A protein surface that mixes acidic, basic and nonpolar side chains poses an awkward problem: a binder must cover the greasy parts without stranding charges away from water or crowding like charges together. The site here, spread over strands and loops of a cupin domain-containing protein from Pandoraea, was such a surface, and the binder was a nanobody.

Target sequence: MTAPALITFAPAQAGEAIFDHPAQARRLEGNPQRVTRPFYTDALGEFDCGEWTCEPGAWRIAFGPHRQEYFSVIEGRIRISDLDGNASEFGPGDACVIPAGFEGVFEVVEPVRKHFVMFERKAQS

Starting nanobody: DVQLQASGGGSVQAGGSLRLSCVASQNISRLLFLGWYRQVPGSQRERVALIIKTWIKYAGSVEGRFTISRDNAKNSIYLQMNNLKPEDSAVYYCRAADKKVYWGQGTQVTVSS

Backbone model:
């Protein structure tokens, strides 16, 4: 086809829901179920966005040198700590960027729903 | 508040071993972040080894030579340092954190060639 259409975050445009849990080796508290509802992925798989929900729990995160995430919280509360324990909390209306190379702890304090954009550069020389 | 007391520093020749101990005034099982940091004069404190619940992480320069552990019954955190090198010479600090950060007083480690 010729021209791309807008992709809205309307429920009818969501892809199939993906259910998972943090890997056991990364898990720090609980075993929360996570649900991803993808809305758009570009042709190279570098730009992924959608809606995500998660039960309370905590797990370690380590972003590689080319992976970054923007998110905004719609409901609930997230706490993200670096390796030194410096923490920030995000509730409804708050946004965050997890930059490339970030290591720390991702905690869902209250059942959360967020919109996210994950960017991971893949076409590199 | 949690008070931390570090000990076990000293002088050793390169290739030697030391074991650092850190005794907490309160139960450490509820503290999310436990660790050892070190500082050379004129530099910032750097992370050496961490325990974050079940996750253990080491600085690359010490991985394979140092082992962090905890003994909840003794309210203690340990750093076993093997195959010490002159560049490991520093003041070592234990640290605990959850909502607040608690530092031990330093213990000097000096490694001579």

All structures and outcomes here came from computed predictions, and none was measured. Each step mutated the incumbent, the best design up to then, and was compared with it. Residues are numbered sequentially along each chain, without an antibody numbering scheme.

## Step 1: F33I, D98R, K100D

F33I in CDR1 came with D98R and K100D in CDR3. The starting nanobody had no reliable pose, so the old residues' contacts were unknown. The trio was computed to be strongly favorable and became the incumbent.

I33 rested on target V105, while R98 formed salt bridges with target E29 and E107, despite lying near the positive R79. D100 made no lasting contact. Replacing an acid with a base plausibly suited those glutamates, though no mutation could be credited alone.

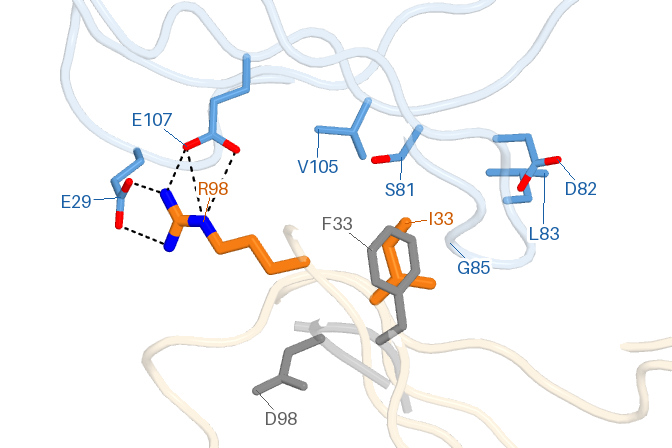
F33I and D98R near target E29, V105 and E107, with old side chains gray, new ones orange and target residues blue. The close-ups each come from a single predicted structure, whose polar contacts are dashed; the description keeps to bonds found in a majority of the models.

## Step 2: W55Q, R95P

In CDR2, W55 lay against target R60 and L83. In CDR3, R95 hydrogen-bonded to the target's D84 backbone and to N86. Together, W55Q and R95P were heavily disfavored by the calculation.

No dependable pose remained. Glutamine lacks tryptophan's broad face, and proline cannot donate hydrogen bonds, so either loss could have mattered.

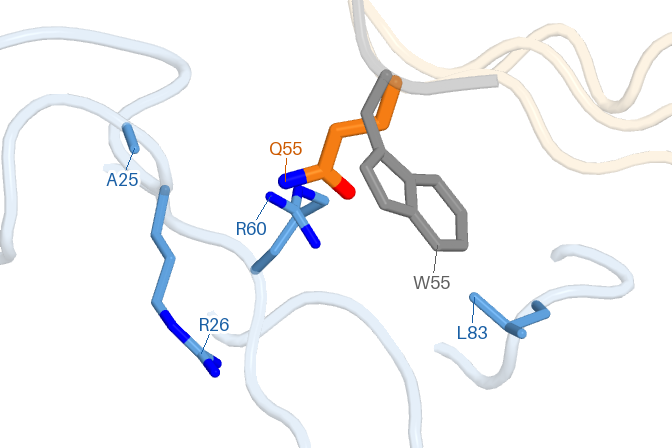
W55Q, overlaid on the earlier pose, near target R60 and L83.

## Step 3: I52L

I52 of CDR2 packed against target L28 and R60. The calculation favored I52L, which was carried forward.

Leucine kept the same partners. Binder L32 now reached target A58 and I33 reached L83, while R95 lost its bond to N86 and A97 eased off G85. Moving the side chain's branch outward by one carbon probably let the neighboring nonpolar surfaces settle together.

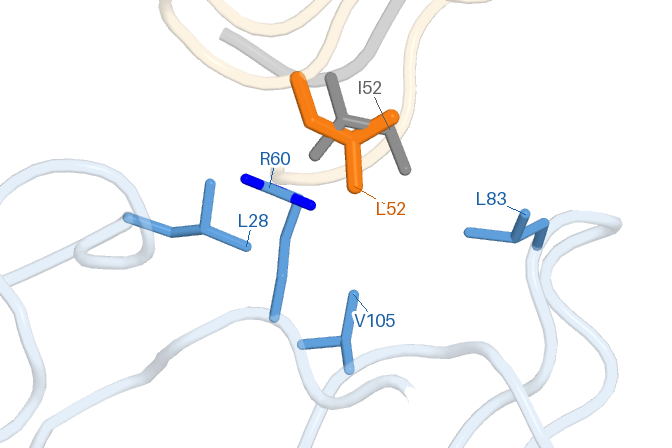
I52L among target L28, R60, L83 and V105.

## Step 4: L32G, R98N, K99Y

These mutations replaced L32, which touched target A58; R98, which paired with E29 and E107; and K99, which leaned on R79. The set was computed to be highly unfavorable.

The pose became uncertain. Tyrosine removed a charge repulsion with R79, but asparagine could not form salt bridges and glycine offered no side chain, which probably outweighed any relief.

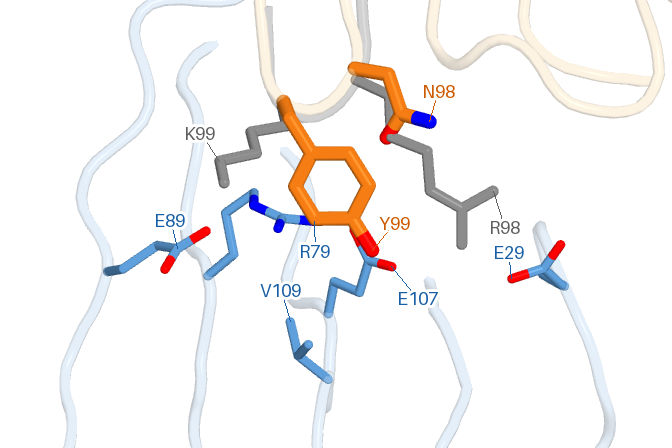
R98N and K99Y, overlaid on the earlier pose, near target E29, R79 and E107.

## Step 5: L31F, V101A

L31 of CDR1 had no regular target partner, and V101 of CDR3 sat against target G85. L31F with V101A was favored by the calculation and gave the new incumbent.

F31 also stayed clear of the target, and A101 only grazed G85. Framework Y37 gained packing on target D84, while L32 loosened from A58. The smaller alanine may have let that target loop approach, but the contacts did not clearly explain the gain.

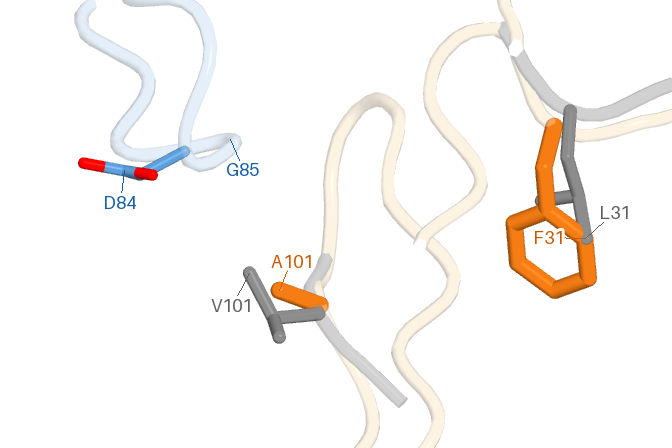
V101A and L31F, shown with target D84 and G85.

## Step 6: L50I

L50 in CDR2 packed against target L83. L50I was computed to be essentially neutral, so leucine stayed.

Isoleucine made the same contact, suggesting that this position accepted either shape of a medium-sized nonpolar side chain.

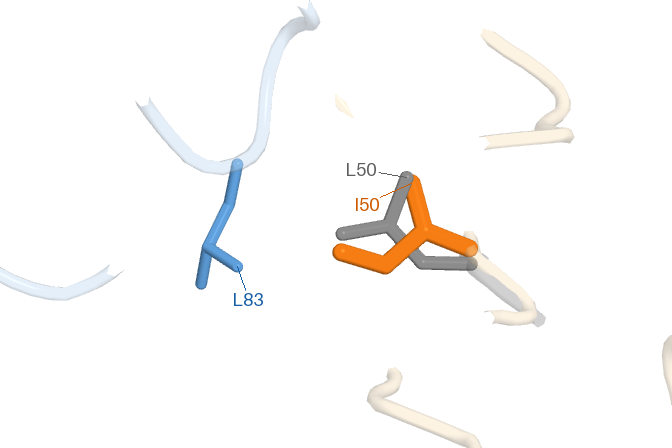
L50I beside target L83.

## Step 7: L50N, K57L, K99R

L50 and K57, both in CDR2, flanked target L83, and K99 lay on R79. The calculation strongly disfavored L50N, K57L and K99R in combination.

N50 hydrogen-bonded to the L83 backbone, L57 still touched L83, and R99 reached E89 while remaining near R79. However, I33 left target V105, and L52 left L28 and R60. The new contacts apparently could not repay that lost packing.

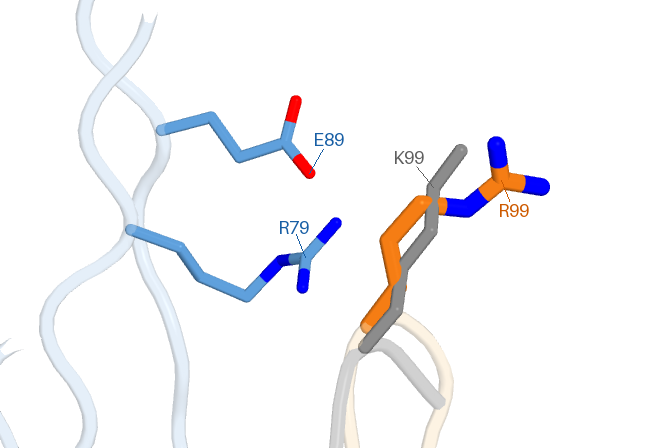
K99R beside target R79 and E89.

## Step 8: I33F, L52I

I33 covered target L83 and V105, and L52 covered L28 and R60. Restoring the starting residues with I33F and L52I was computed to be unfavorable.

F33 spread onto target S81 and G85 as well, and K53 gained a salt bridge with E29, but I52 missed R60. Additional contacts did not make a better design. Given step 3, the reversal at 52 probably bore some of the cost.

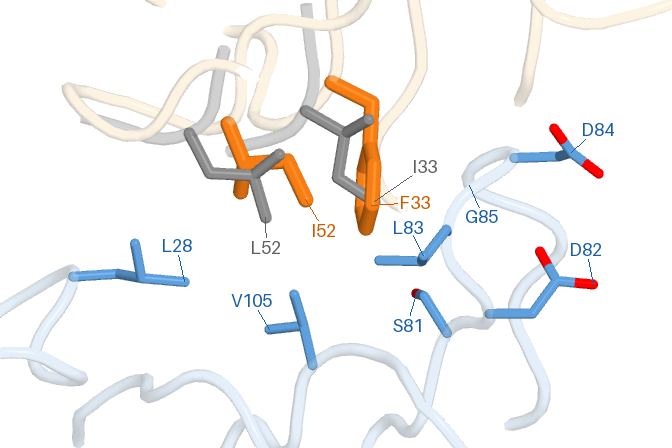
I33F and L52I near target L28, S81, L83, G85 and V105.

## Step 9: L32K, A101S

L32 only brushed target L28, E29, A58, V105 and E107, and A101 skimmed G85. L32K with A101S was disfavored by a wide margin.

K32 formed salt bridges with E29 and E107 and packed on A58, while S101 remained peripheral. Meanwhile I33 lost target L83, and Y37 traded its hold on D84 for a bond to the L83 backbone. Lysine may have competed with R98 for the glutamates and shifted the binder.

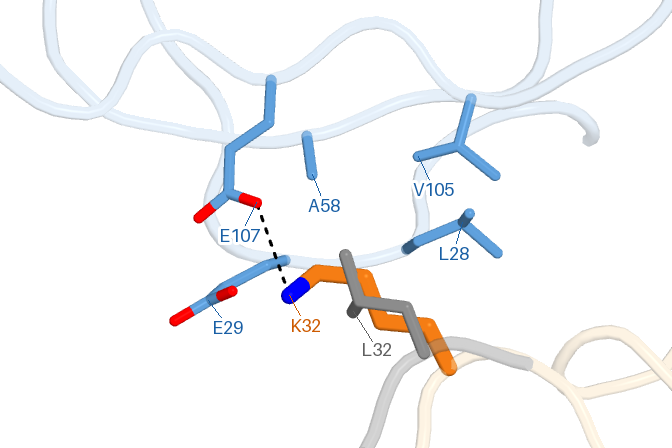
L32K near target E29, A58 and E107.

## Step 10: L32N, L50P

L32N changed the same lightly engaged leucine, and L50P replaced a contact with target L83. This pair was computed to be unfavorable.

N32 hydrogen-bonded to target E107 and touched V105, but P50 scarcely reached L83. I33 also lost L83, and Y37 lost its bond to D84. Proline may have distorted the strand, although similar losses had accompanied the previous polar residue at 32.

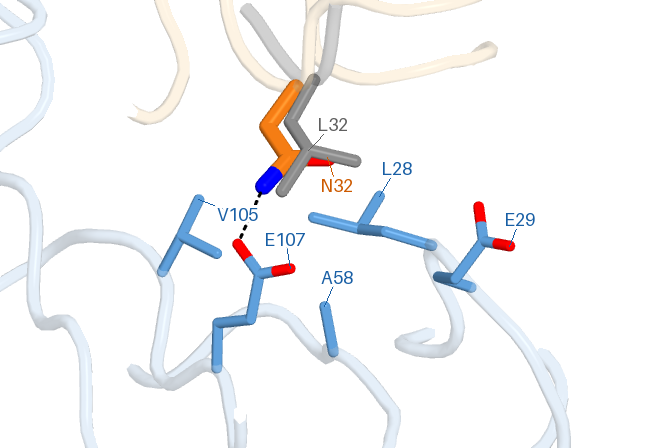
L32N near target V105 and E107.

## Step 11: K57L, R98K

K57 rested on target L83, and R98 bridged E29 and E107. Although R98K preserved the charge, its combination with K57L was strongly disfavored by the calculation.

The pose shifted. L57 kept L83, but K98 made no salt bridges and only grazed R79, and I33 left both L83 and V105. Lysine's single amino group probably could not span the glutamates as arginine's broad guanidinium group had.

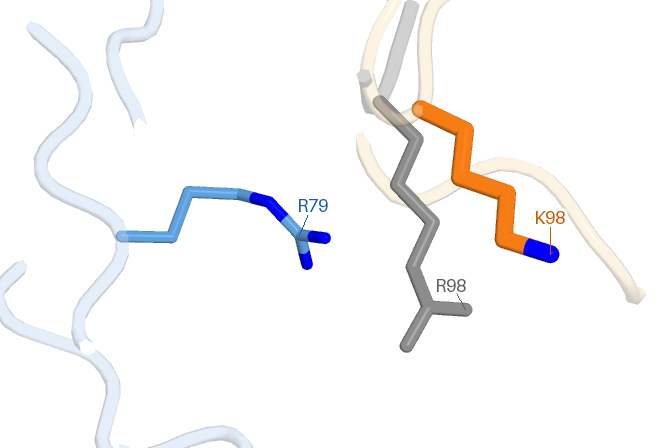
R98K near target R79, with the old binder overlaid on the new pose.

## Step 12: L50I, K57V, A97H

L50 and K57 both contacted target L83, while A97 in CDR3 lightly touched G85. L50I, K57V and A97H together were computed to be very unfavorable.

The binder could no longer be placed with confidence. Since L50I alone had been neutral, suspicion fell on the short valine at 57 or on histidine crowding the target near G85.

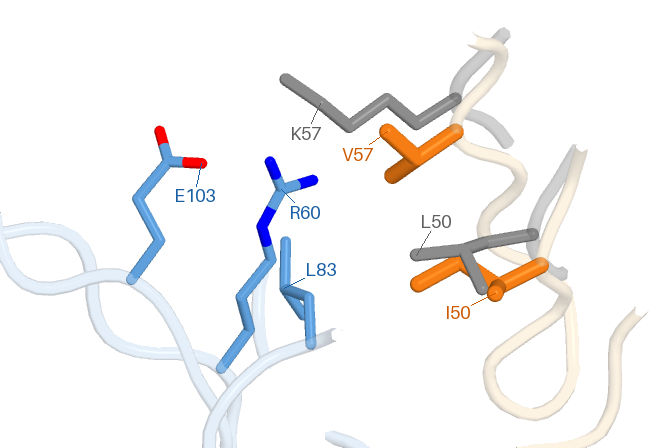
K57V and L50I near target R60, L83 and E103.

## Step 13: L32K, W55Y, K99Y

L32 sat loosely near the target's glutamates, W55 covered R60 and L83, and K99 adjoined R79. The calculation heavily disfavored L32K, W55Y and K99Y together.

No trustworthy pose emerged. Tyrosine offers less surface than tryptophan, but both other mutations had already appeared in disfavored designs, so the cause stayed unresolved.

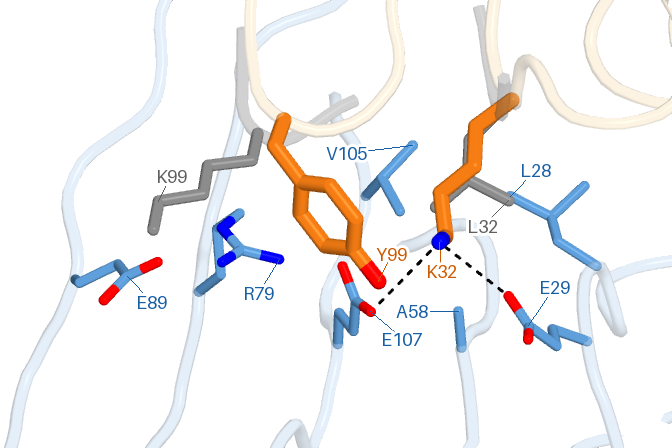
L32K and K99Y near target E29, R79 and E107.

## Step 14: L50I, K53I

L50 touched target L83, and K53 in CDR2 lay along L28. L50I with K53I was computed to be unfavorable.

Both isoleucines kept those partners, yet I33 lost target V105 and W55 lost L83. Step 6 made K53I the likelier cause. A flexible, positive side chain may suit this loop, which also carries the acidic E29, better than a stiff branched one.

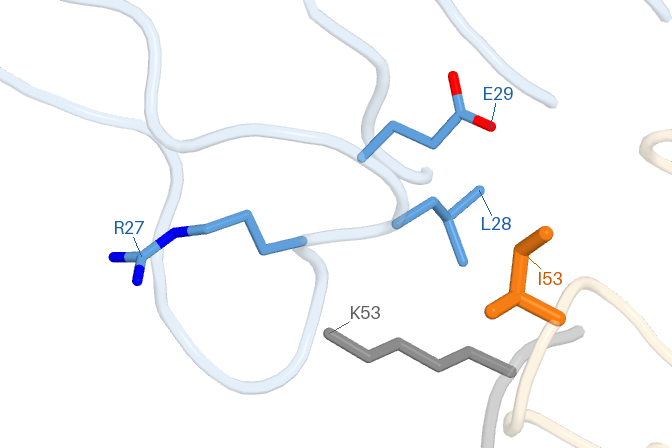
K53I beside target R27, L28 and E29.

## Step 15: L50M, R98K, A101H

The residues replaced were L50 on target L83, R98 between E29 and E107, and A101 at the edge of G85. The result was sharply disfavored by the calculation.

M50 retained L83 and H101 packed on G85, but K98 hardly reached E29, and I33 again lost L83 and V105. The echo of step 11 pointed toward R98K, without isolating it.

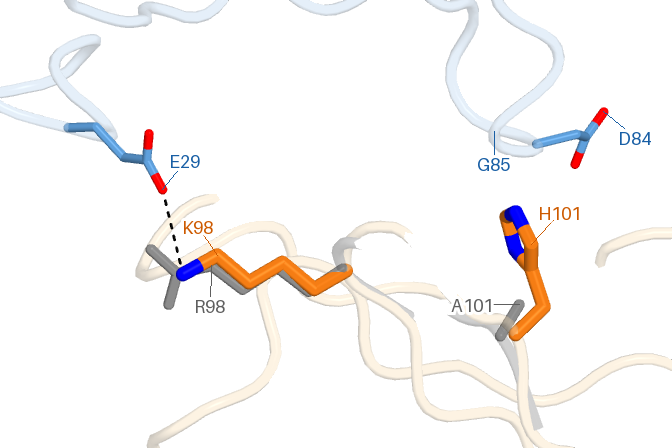
R98K and A101H near target E29, D84 and G85, with the old binder overlaid on the new pose.

## Step 16: L52E, A97Q, R98H

L52 packed on target L28 and R60, A97 brushed G85, and R98 held the glutamates. L52E, A97Q and R98H were jointly computed to be strongly unfavorable.

The pose was left undefined. Glutamate put a charge where nonpolar packing had been, and histidine, shorter than arginine and mostly neutral, was unlikely to sustain the salt bridges.

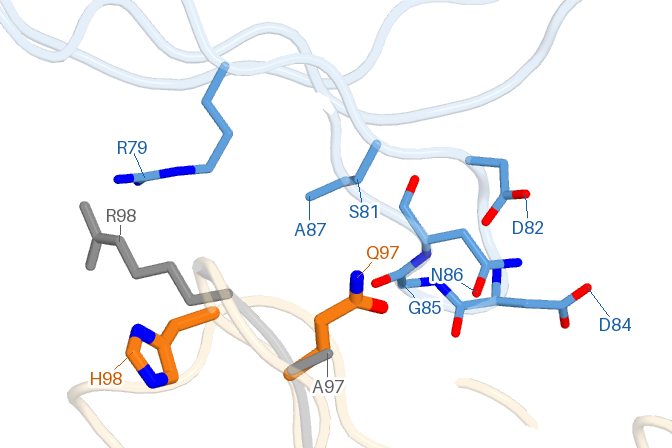
R98H and A97Q, overlaid on the earlier pose, near target R79, D84 and G85.

## Step 17: L50T, L52D, K53R

These CDR2 mutations removed L50 from target L83, L52 from L28 and R60, and K53 from L28. The calculation disfavored them by a large margin.

Again there was no credible pose. Aspartate might seem a partner for target R60, but burying it beside L28 was probably costly, and threonine offered L83 less nonpolar surface.

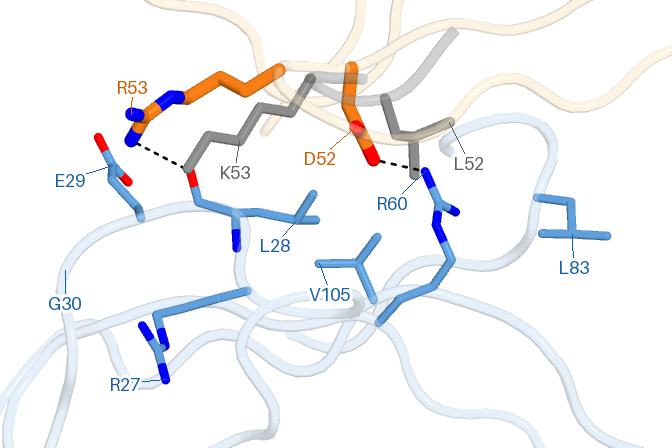
L52D and K53R near target L28, E29 and R60.

## Step 18: I33V

I33 spanned target L83 and V105. I33V, which removes a single carbon, was computed to be unfavorable.

Valine touched target G85 instead, and R95 regained its bond to N86 without rescuing the design. The shorter side chain apparently could not cover the nonpolar patch.

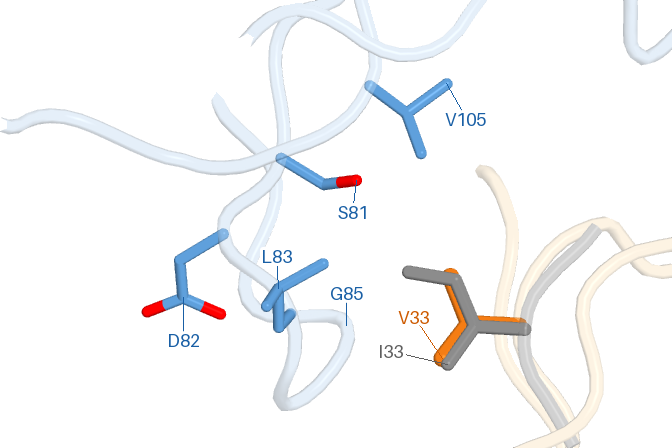
I33V near target L83, G85 and V105.

## What the target wants from a binder

The overall best was the step 5 design, which carried L31F, F33I, I52L, D98R, K100D and V101A. It had a confidently predicted interface and was strongly favored over the start.

Final nanobody: DVQLQASGGGSVQAGGSLRLSCVASQNISRFLILGWYRQVPGSQRERVALILKTWIKYAGSVEGRFTISRDNAKNSIYLQMNNLKPEDSAVYYCRAARKDAYWGQGTQVTVSS

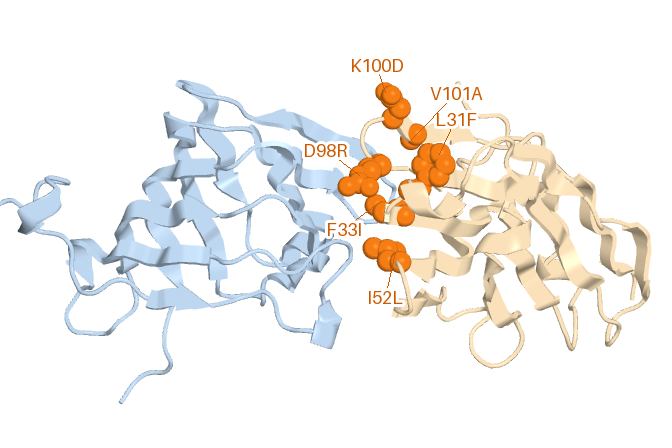
The final complex, with the target pale blue, the binder pale orange and side chains differing from the start as orange spheres.

The predictions favored snug nonpolar cover of target L28, L83 and V105. Isoleucine suited binder position 33, leucine suited 52, and either served at 50. W55 lay across target R60 and L83, while K53 and K57 packed on L28 and L83, respectively.

Around this patch, the favored design used R98 to bridge target E29 and E107, and Y37, R47 and R95 to hold D84. Every design lacking arginine at 98 fared much worse, though each also differed elsewhere. Proximity of R98 and K99 to target R79 was tolerated.

The predictions argued against shortening I33 and, less directly, against acids at 52, polar residues at 32 or 50, and bulk at 97. Above all, new salt bridges or hydrogen bonds did not pay when they came at the expense of the central packing.